Changing an antibody against an S4 domain protein

The target is an RNA-binding S4 domain-containing protein from Hyphomicrobiales: MAAARPEEASPDRARLDVWLWRARVVKTRALAARLAESGHVRVNGRRTTAPGRGVRTGDVLTIALESTVRVLRVADLGARRGPPSEARGLFVELGAAAPLN

The starting antibody Fv, numbered sequentially along each chain, is: VH: QVQLVQSGAEVKKPGESLKISCKGSGYSSTDKYVGWVRQKPGKGLEWVGIIDTDESKTRYSPSFQGLVTFSADKSSSTAYLQWSSLQASDTAIYYCARSTDSYPPSGLGVWGQGTTVTVSS VL: QSVLTQPPSASGTPGQRVTISCSGGSSNIGLAGVNWYQQLPATAPKLLIYNDDERPSGVSDRFSGSKSGTSASLAISGLQSVDEADYFCAAFDVSLNAYLFGGGTKLTVL

Here is the predicted structure of the unmutated complex.
Amino acid sequence: MAAARPEEASPDRARLDVWLWRARVVKTRALAARLAESGHVRVNGRRTTAPGRGVRTGDVLTIALESTVRVLRVADLGARRGPPSEARGLFVELGAAAPLN
Amino acid sequence: QVQLVQSGAEVKKPGESLKISCKGSGYSSTDKYVGWVRQKPGKGLEWVGIIDTDESKTRYSPSFQGLVTFSADKSSSTAYLQWSSLQASDTAIYYCARSTDSYPPSGLGVWGQGTTVTVSS
Amino acid sequence: QSVLTQPPSASGTPGQRVTISCSGGSSNIGLAGVNWYQQLPATAPKLLIYNDDERPSGVSDRFSGSKSGTSASLAISGLQSVDEADYFCAAFDVSLNAYLFGGGTKLTVL
Repeated sequence: MAAARPEEASPDRARLDVWLWRARVVKTRALAARLAESGHVRVNGRRTTAPGRGVRTGDVLTIALESTVRVLRVADLGARRGPPSEARGLFVELGAAAPLN
Repeated sequence: QVQLVQSGAEVKKPGESLKISCKGSGYSSTDKYVGWVRQKPGKGLEWVGIIDTDESKTRYSPSFQGLVTFSADKSSSTAYLQWSSLQASDTAIYYCARSTDSYPPSGLGVWGQGTTVTVSS
Repeated sequence: QSVLTQPPSASGTPGQRVTISCSGGSSNIGLAGVNWYQQLPATAPKLLIYNDDERPSGVSDRFSGSKSGTSASLAISGLQSVDEADYFCAAFDVSLNAYLFGGGTKLTVL
């Protein structure tokens, strides 16, 4: 028996690529989409290739960048790409691999 | 195509220095990282660390921090692993391997043949 | 002592399916991709599986990888005597800032 899903309300979810861009993980929306499409993002430990995958407050993202890995918990979905101080409020950094020295 | 050729076996005494090499077919923008892996006799694989051969930036495993030094010569496509003062516990086979990033979702796809280092008094 | 735990040995008969487990934690397998390496006697390791379940070109589809939570598994179907080797899982650990290898599993083909 298929479980009924709660109705997807857009206010409680953001697209992965939009959120990455709002959070200033990458400089552009296009780079955010490419990062997700290439399989470099895991949501709650599960790899995704869908830039439009919904993310919610509380989700844990593992973000594999060329020289580092970041682990961010989504704290706020945000409404726009604001200044860096606003972007830092969108997540809690749970861990990061140190960049090379 | 991409091949890693490591320098020959070494027999050393405790306290001596050593520099071993890993020569590749070239450093590319997609495959510029060289990782180093130790395997003691009869034991498993241990991560030593990794070097970005373009920028000579490094990351060492905590177990090896301060014990070894990585370097690279981009003009000769060669990476190096060196010790300033060998100990008997450094006796092992040392592998180099290439990676497209400094962490491993792609893994270590190309391996050298290994350099056997024996340190005994 | 390895953070990634593998059984020290496994065995199977030709033609059968064998699985090799790798148990890790929330800072490594739970967050990062899992790689598997095959080491035939007296040879360098060879990448067998990367990114949890992908095979490099030239690796038989008899080998497959999977991951659930903080554990990973390598499956070998249609077991052959040439599969007799040591198998290592590996994953990056964000807390340790290090690439970890499992302790290895010696596979015997009976």

All structures and binding outcomes here are computed predictions, and none has been tested by experiment.

The predicted outcome for light Ala32Met, compared with the starting design, is a large gain. Alanine only grazes the target's Arg42, while the longer methionine rests against its Val69, so added hydrophobic contact is a plausible cause. Elsewhere, heavy Arg59 gains a hydrogen bond to the backbone of target Pro99, while light Asn51 loses one to Arg42 and heavy Ser102 leaves Leu100. This variant becomes the running best.

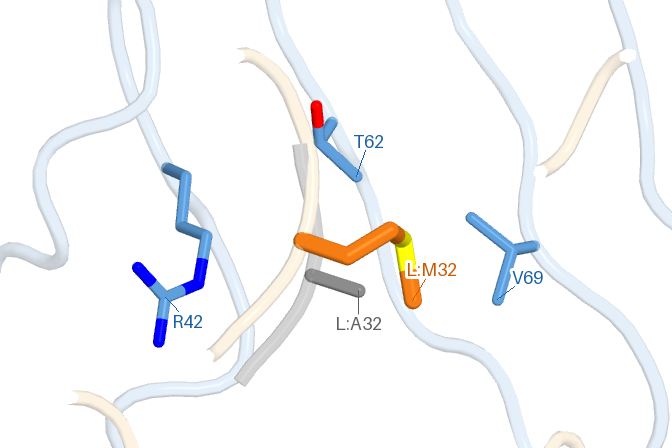
Light Ala32Met beside target Arg42, Thr62 and Val69, with the old side chain gray, the new one orange and the target's residues blue. Throughout, dashed lines are the polar contacts of just the one model drawn; the text follows the consensus of the predictions, so the two can differ.

For the light Asp53Tyr variant, the interface is predicted to bind about the same. Although this CDR-L2 aspartate pairs with target Arg47 in the starting model, neither it nor the tyrosine holds a steady contact here. The change is not kept.

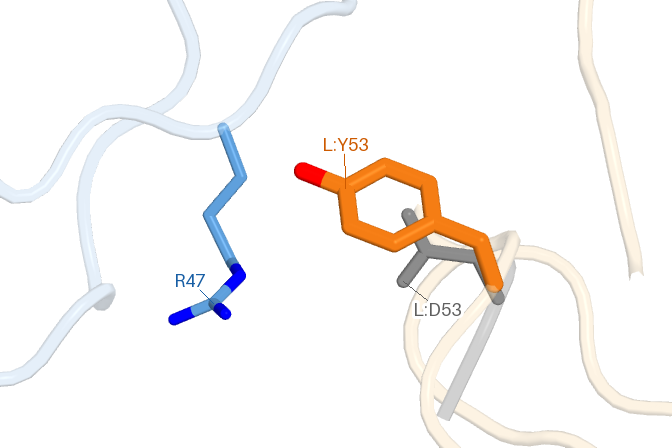
Light Asp53Tyr with target Arg47.

There is reason to expect that heavy Thr58Glu makes binding neither stronger nor weaker. Both residues, in CDR-H2, hydrogen-bond to target Asn101 from backbone to backbone, which probably explains why the side chain matters little. Threonine stays.

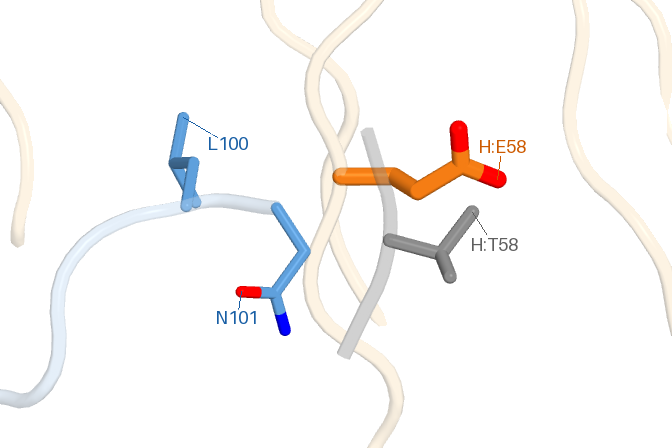
Heavy Thr58Glu near target Leu100 and Asn101.

Against the running best, light Met32Lys is a large predicted loss. Methionine's contact with target Val69 gives way to a model with no reliable placement of the antibody. Lysine is similarly long, but its charge may be costly beside a hydrophobic valine and near the positive Arg42. Methionine is retained.

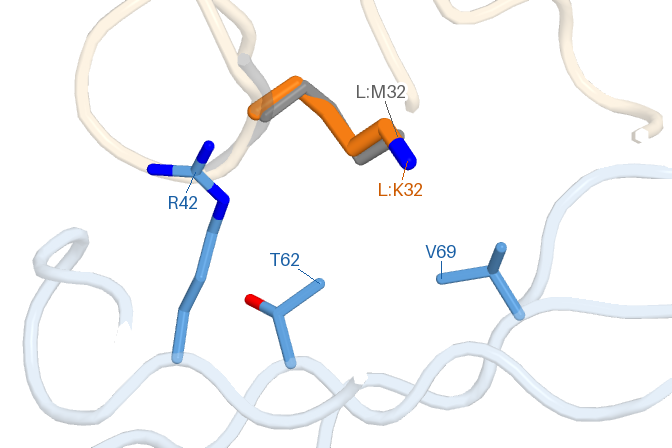
Light Met32Lys with target Arg42, Thr62 and Val69.

With light Gly30Tyr + Leu31Ile, the interface is modelled to bind better. In CDR-L1, glycine only brushes target Asn44 and Gly45, whereas the tyrosine ring lies against Asn44. Isoleucine keeps leucine's backbone hydrogen bond to Thr62 and its hydrophobic contact with Val71. Heavy Pro104 also meets target Thr68, while light Val94 lets go of Ala96. Neither change can be credited alone, and both enter the running best.

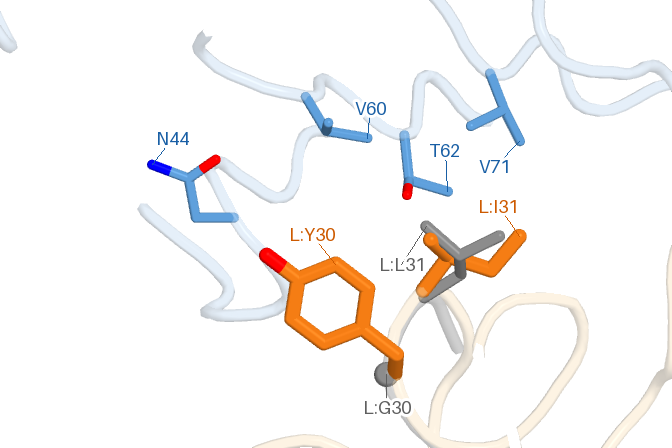
Light Gly30Tyr + Leu31Ile with target Asn44, Val60, Thr62 and Val71.

Heavy Tyr33Ile + heavy Tyr103Leu + light Gly33Glu is expected to make binding much weaker. Isoleucine scarcely reaches target Leu100, which Tyr33 had leaned on. Leu103, in CDR-H3, sits against target His40, giving up the tyrosine's contact with Leu100 and its backbone hydrogen bond with Thr68. Glutamate, like glycine, only skims Arg42, so no salt bridge results. Hydrogen bonds to the backbones of target Pro99 and Gly45 also go. Losing the aromatic rings may hurt, but the causes cannot be separated, and all three changes are dropped.

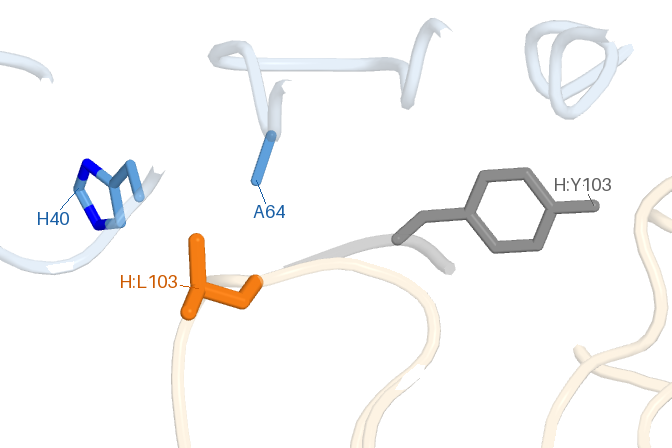
Heavy Tyr103Leu with target His40 and Ala64, the old binder laid onto the new pose.

The computed outcome for heavy Pro104Phe is a gain over the running best. Proline sits against target Thr68, Val69 and Ala97, while phenylalanine covers Ser67 and Thr68 and forms a backbone hydrogen bond with Leu65. Replacing proline frees a backbone NH and adds a broad ring, either of which could help CDR-H3 fit this loop. Target Glu66 gains a salt bridge from heavy Lys32 and a backbone hydrogen bond from heavy Tyr33, though light Asp53 loses an intermittent bridge to Arg47. Phe104 is carried forward.

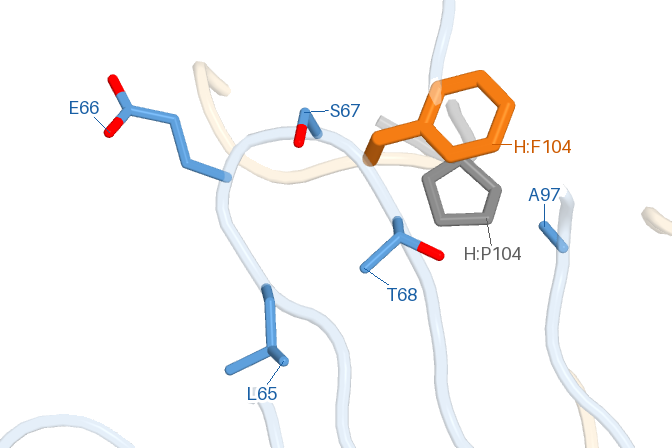
Heavy Pro104Phe with target Leu65, Glu66, Ser67, Thr68 and Ala97, the old binder laid onto the new pose.

For heavy Arg59Gly + light Tyr30Arg + light Asp52Tyr, the interface is predicted to bind worse. Glycine gives up the arginine's hydrogen bond to the backbone of target Ala98 and its contact with Leu100. Tyr52 rests on Gly45 but cannot replace the aspartate's salt bridge with Arg42. Position 30 stays marginal with either residue. The antibody shifts, losing its links to target Glu66 and heavy Lys57's contact with Leu100. Removing polar anchors is a reasonable explanation, though no single change is isolated. None is kept.

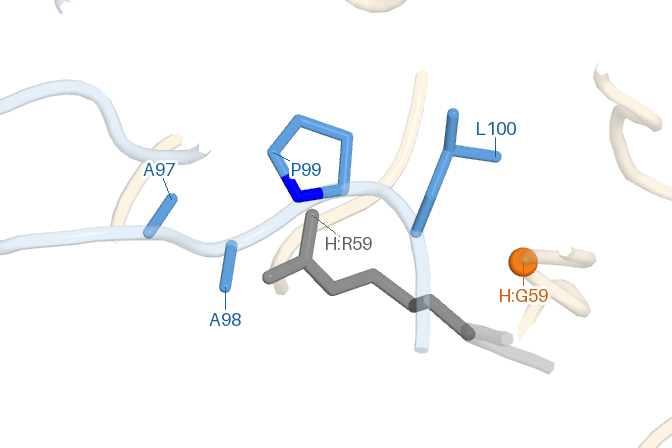
Heavy Arg59Gly with target Ala97, Ala98, Pro99 and Leu100.

Light Asn97Phe is expected to leave binding about where it is. This CDR-L3 asparagine hydrogen-bonds to the backbone of target Ala98, whereas phenylalanine nestles among Val69, Ala96 and Ala98. Light Val94 gains a backbone hydrogen bond with Ala96, and light Phe92 loses touch with Ala97. The exchanges seem to cancel, and asparagine stays.

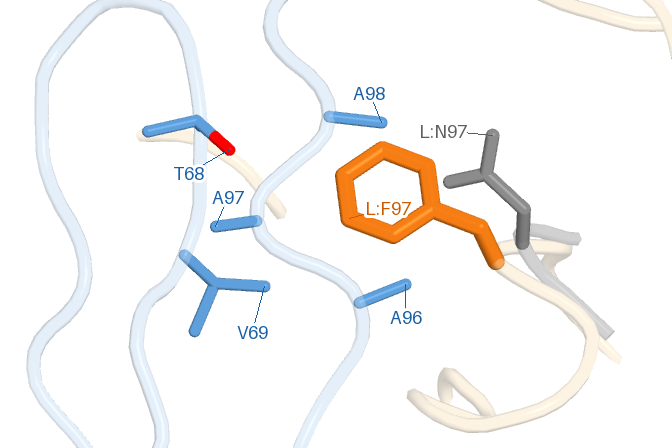
Light Asn97Phe with target Thr68, Val69, Ala96, Ala97 and Ala98.

Relative to the running best, heavy Tyr103His + heavy Pro105Thr + light Phe92Tyr is a predicted gain. Tyr103 lies against target Leu35, His40 and Leu65. The smaller histidine, whose ring nitrogens suit exposed backbone, sits on Ala64 and hydrogen-bonds to the main chain of Leu65 and Thr68. Thr105 loosens proline's contact with Val69, and Tyr92 keeps just a trace of phenylalanine's hold on Val69 and Ala97. Light Val94 and Asn97 settle against target Ala97 and Ala98. Meanwhile, Glu66 loses its links to heavy Lys32 and Tyr33 and has the like-charged heavy Glu55 nearby. The new hydrogen bonds may outweigh these costs, but the credit belongs to the group, which joins the running best.

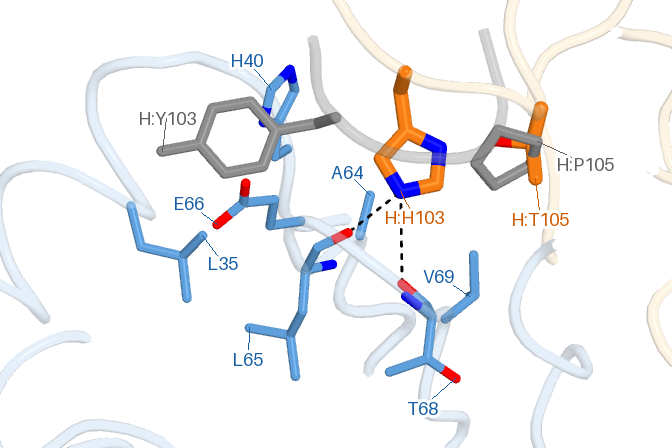
Heavy Tyr103His + Pro105Thr with target Leu35, His40, Ala64, Leu65, Glu66, Thr68 and Val69.

The heavy Tyr33Phe variant is modelled to bind no differently. Either ring in CDR-H1 meets target Leu100, although heavy Arg59 slips off that leucine. The hydroxyl appears dispensable in this pose, and tyrosine remains.

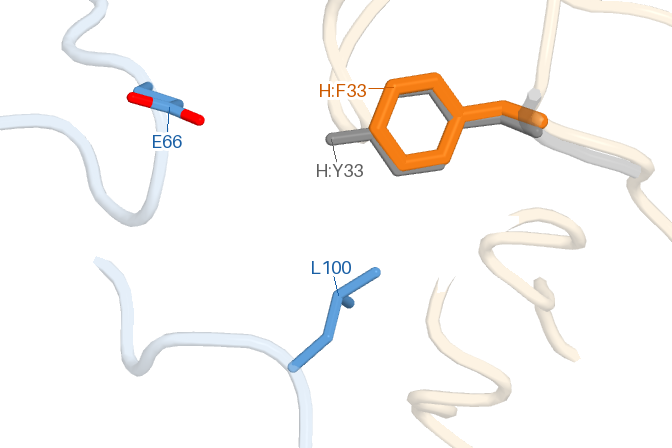
Heavy Tyr33Phe with target Glu66 and Leu100.

There is reason to expect that heavy Asp52Asn + light Val94Ile makes binding neither stronger nor weaker. Heavy position 52 stays at the fringe of target Leu100. Isoleucine extends valine's contact with Ala97 to Val71, Gly95 and Ala96, and heavy Glu55 is no longer close to Glu66. These contacts look helpful and do not explain the flat result. The pair is set aside.

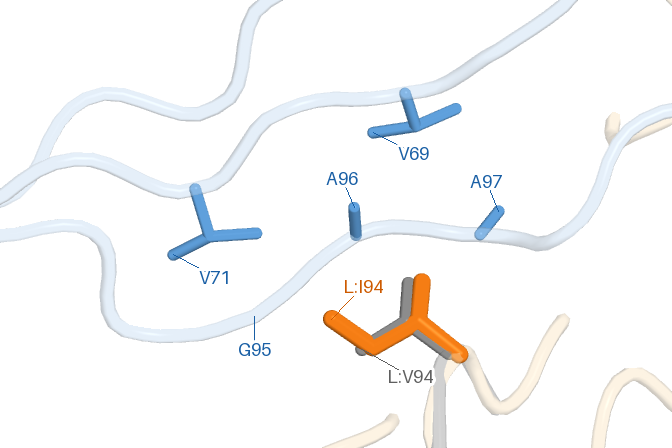
Light Val94Ile with target Val69, Val71, Gly95, Ala96 and Ala97.

The predicted outcome for light Tyr30Glu is a wash. By now the tyrosine only brushes target Asn44 and Gly45, and glutamate just grazes Gly45. Heavy Arg59 again leaves Leu100. Tolerance of such different side chains suggests that light position 30 contributes little in this design, and it stays tyrosine.

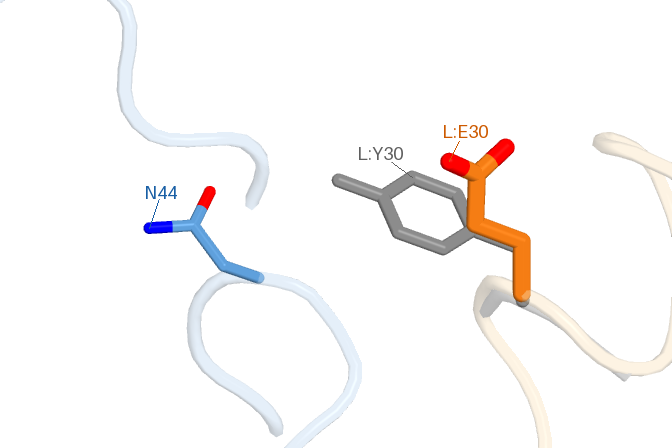
Light Tyr30Glu with target Asn44.

With heavy Ser56Phe + heavy Phe104Met + light Ile31His, the interface is predicted to bind far worse. Ser56 is at the edge of target Asn101, and its replacement finds no lasting partner. Met104 keeps the ring's contacts with Ser67 and Leu100 but loses Thr68. His31 still meets Val71 and hydrogen-bonds to Thr62, though no longer through its own backbone. Light Lys67 loses its bond to the Gly45 backbone, while light Asp53 regains Arg47. These modest shifts do not fully explain so large a drop, and the changes are discarded.

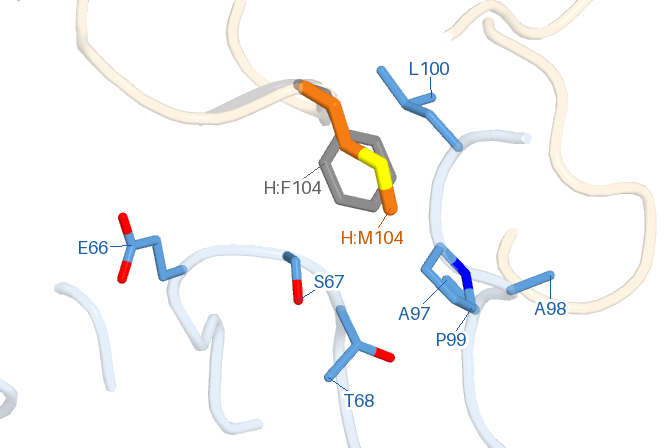
Heavy Phe104Met with target Glu66, Ser67, Thr68, Ala97, Ala98, Pro99 and Leu100.

Heavy His103Thr is expected to make binding weaker. Threonine touches target His40 and gives up histidine's contact with Ala64 and its hydrogen bonds to the Leu65 and Thr68 backbones, perhaps because it is too short. Heavy Lys32 and Tyr33 reconnect with Glu66, and heavy Asp101 bonds to His40, without making up the difference. This single change supports a real role for histidine, which stays.

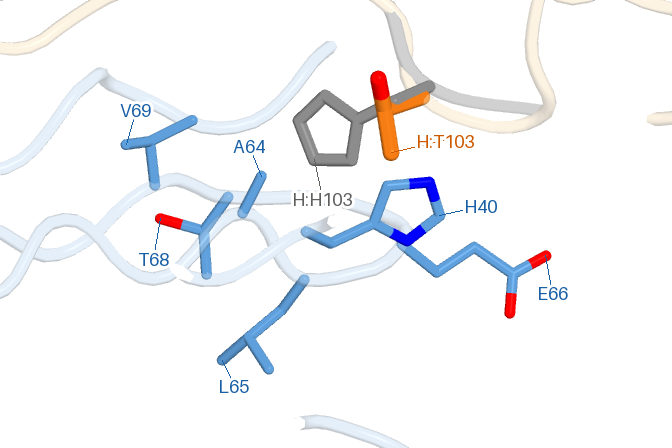
Heavy His103Thr with target His40, Ala64, Leu65, Glu66, Thr68 and Val69.

For light Glu54Asn + Tyr92Leu, the computed outcome against the running best is a large loss. Neutral asparagine cannot maintain the glutamate's salt bridge with target Arg47. Leu92, like the tyrosine, has only glancing contact, but heavy His103 loses its bond to Thr68, heavy Phe104 leaves Leu100 and light Val94 leaves Ala97. The links to Glu66 return. The lost charge could be responsible, as could weaker support for neighboring loops without the ring at 92. Neither change is kept.

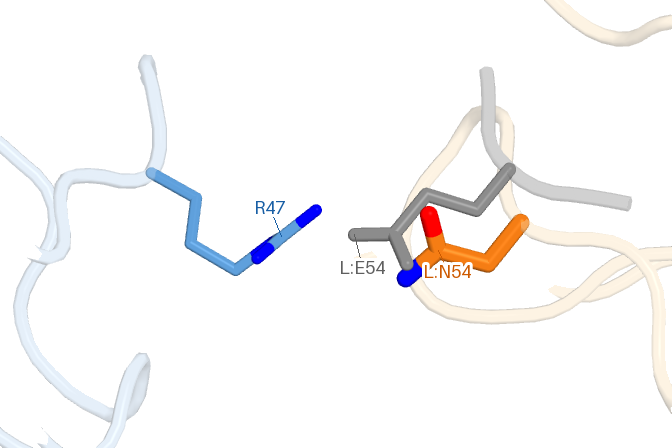
Light Glu54Asn with target Arg47.

The light Asn51Tyr variant is predicted to bind about the same. Both side chains lie against target Arg47. Light Met32 adds a backbone hydrogen bond to Arg42 and light Tyr30 meets Asn44, while heavy Arg59 loses Leu100. The larger ring seems to fit without adding much, so asparagine stays.

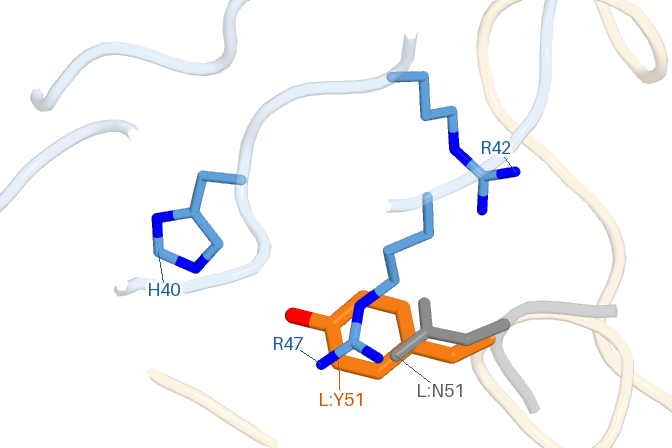
Light Asn51Tyr with target His40, Arg42 and Arg47.

There is reason to expect that heavy Arg59Pro + Ser102Lys + His103Tyr makes binding weaker. Proline touches target Pro99 but lacks the arginine's hydrogen bond to that backbone and its contact with Leu100. Lys102 forms a salt bridge with Glu66, where serine only skimmed His40. Tyr103 spreads across His40, Ala64, Leu65 and Glu66 without histidine's hydrogen bonds. Heavy Tyr33 turns to Glu66 and Ser67, and both it and heavy Phe104 leave Leu100. The new contacts seem a poor trade for the old ones, though the blame cannot be divided. The running best stands.

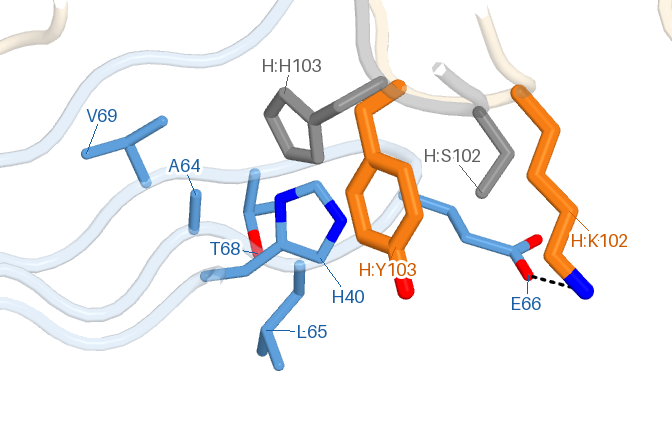
Heavy Ser102Lys + His103Tyr with target His40, Ala64, Leu65, Glu66, Thr68 and Val69.

The best design overall carries heavy Tyr103His + Pro104Phe + Pro105Thr and light Gly30Tyr + Leu31Ile + Ala32Met + Phe92Tyr. It is predicted to bind far better than the start, with a confidently modelled interface.

Its sequence is: VH: QVQLVQSGAEVKKPGESLKISCKGSGYSSTDKYVGWVRQKPGKGLEWVGIIDTDESKTRYSPSFQGLVTFSADKSSSTAYLQWSSLQASDTAIYYCARSTDSHFTSGLGVWGQGTTVTVSS VL: QSVLTQPPSASGTPGQRVTISCSGGSSNIYIMGVNWYQQLPATAPKLLIYNDDERPSGVSDRFSGSKSGTSASLAISGLQSVDEADYFCAAYDVSLNAYLFGGGTKLTVL

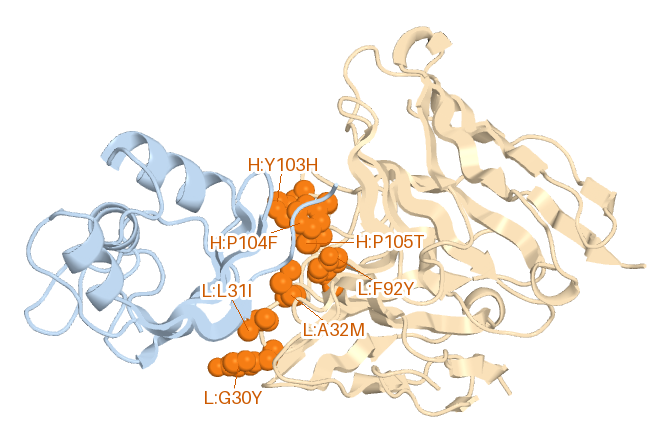
The final complex, with the target pale blue, the binder pale orange and the side chains that differ from the start as orange spheres.

Against this target, the predictions favor a CDR-H3 that grips the stretch from Ala64 to Thr68, with histidine at heavy 103 to hydrogen-bond to the backbone and phenylalanine at heavy 104 to cover the loop. They also favor methionine at light 32 over small alanine or charged lysine, although its Val69 contact is not a steady feature of the final model. Beside it, leucine or isoleucine at light 31 suits the target's Thr62 and Val71.

The favored designs hold the target's tail too. An aromatic ring at heavy 33 and the long side chains of heavy Lys57 and Arg59 gather around Leu100, while heavy Arg59, heavy Thr58 and light Asn97 bond to the tail's backbone. Acidic residues at light 52 and 54 pair with target Arg42 and Arg47. Variants that remove either acid or heavy Arg59 fare worse, though always in company with other changes.

The predictions leave room for variation at heavy 58 and light 30, 51, 53, 94 and 97. They argue against lysine at light 32, threonine at heavy 103, and pursuing a salt bridge to target Glu66 at the expense of the backbone hydrogen bonds around it and the contacts with Leu100.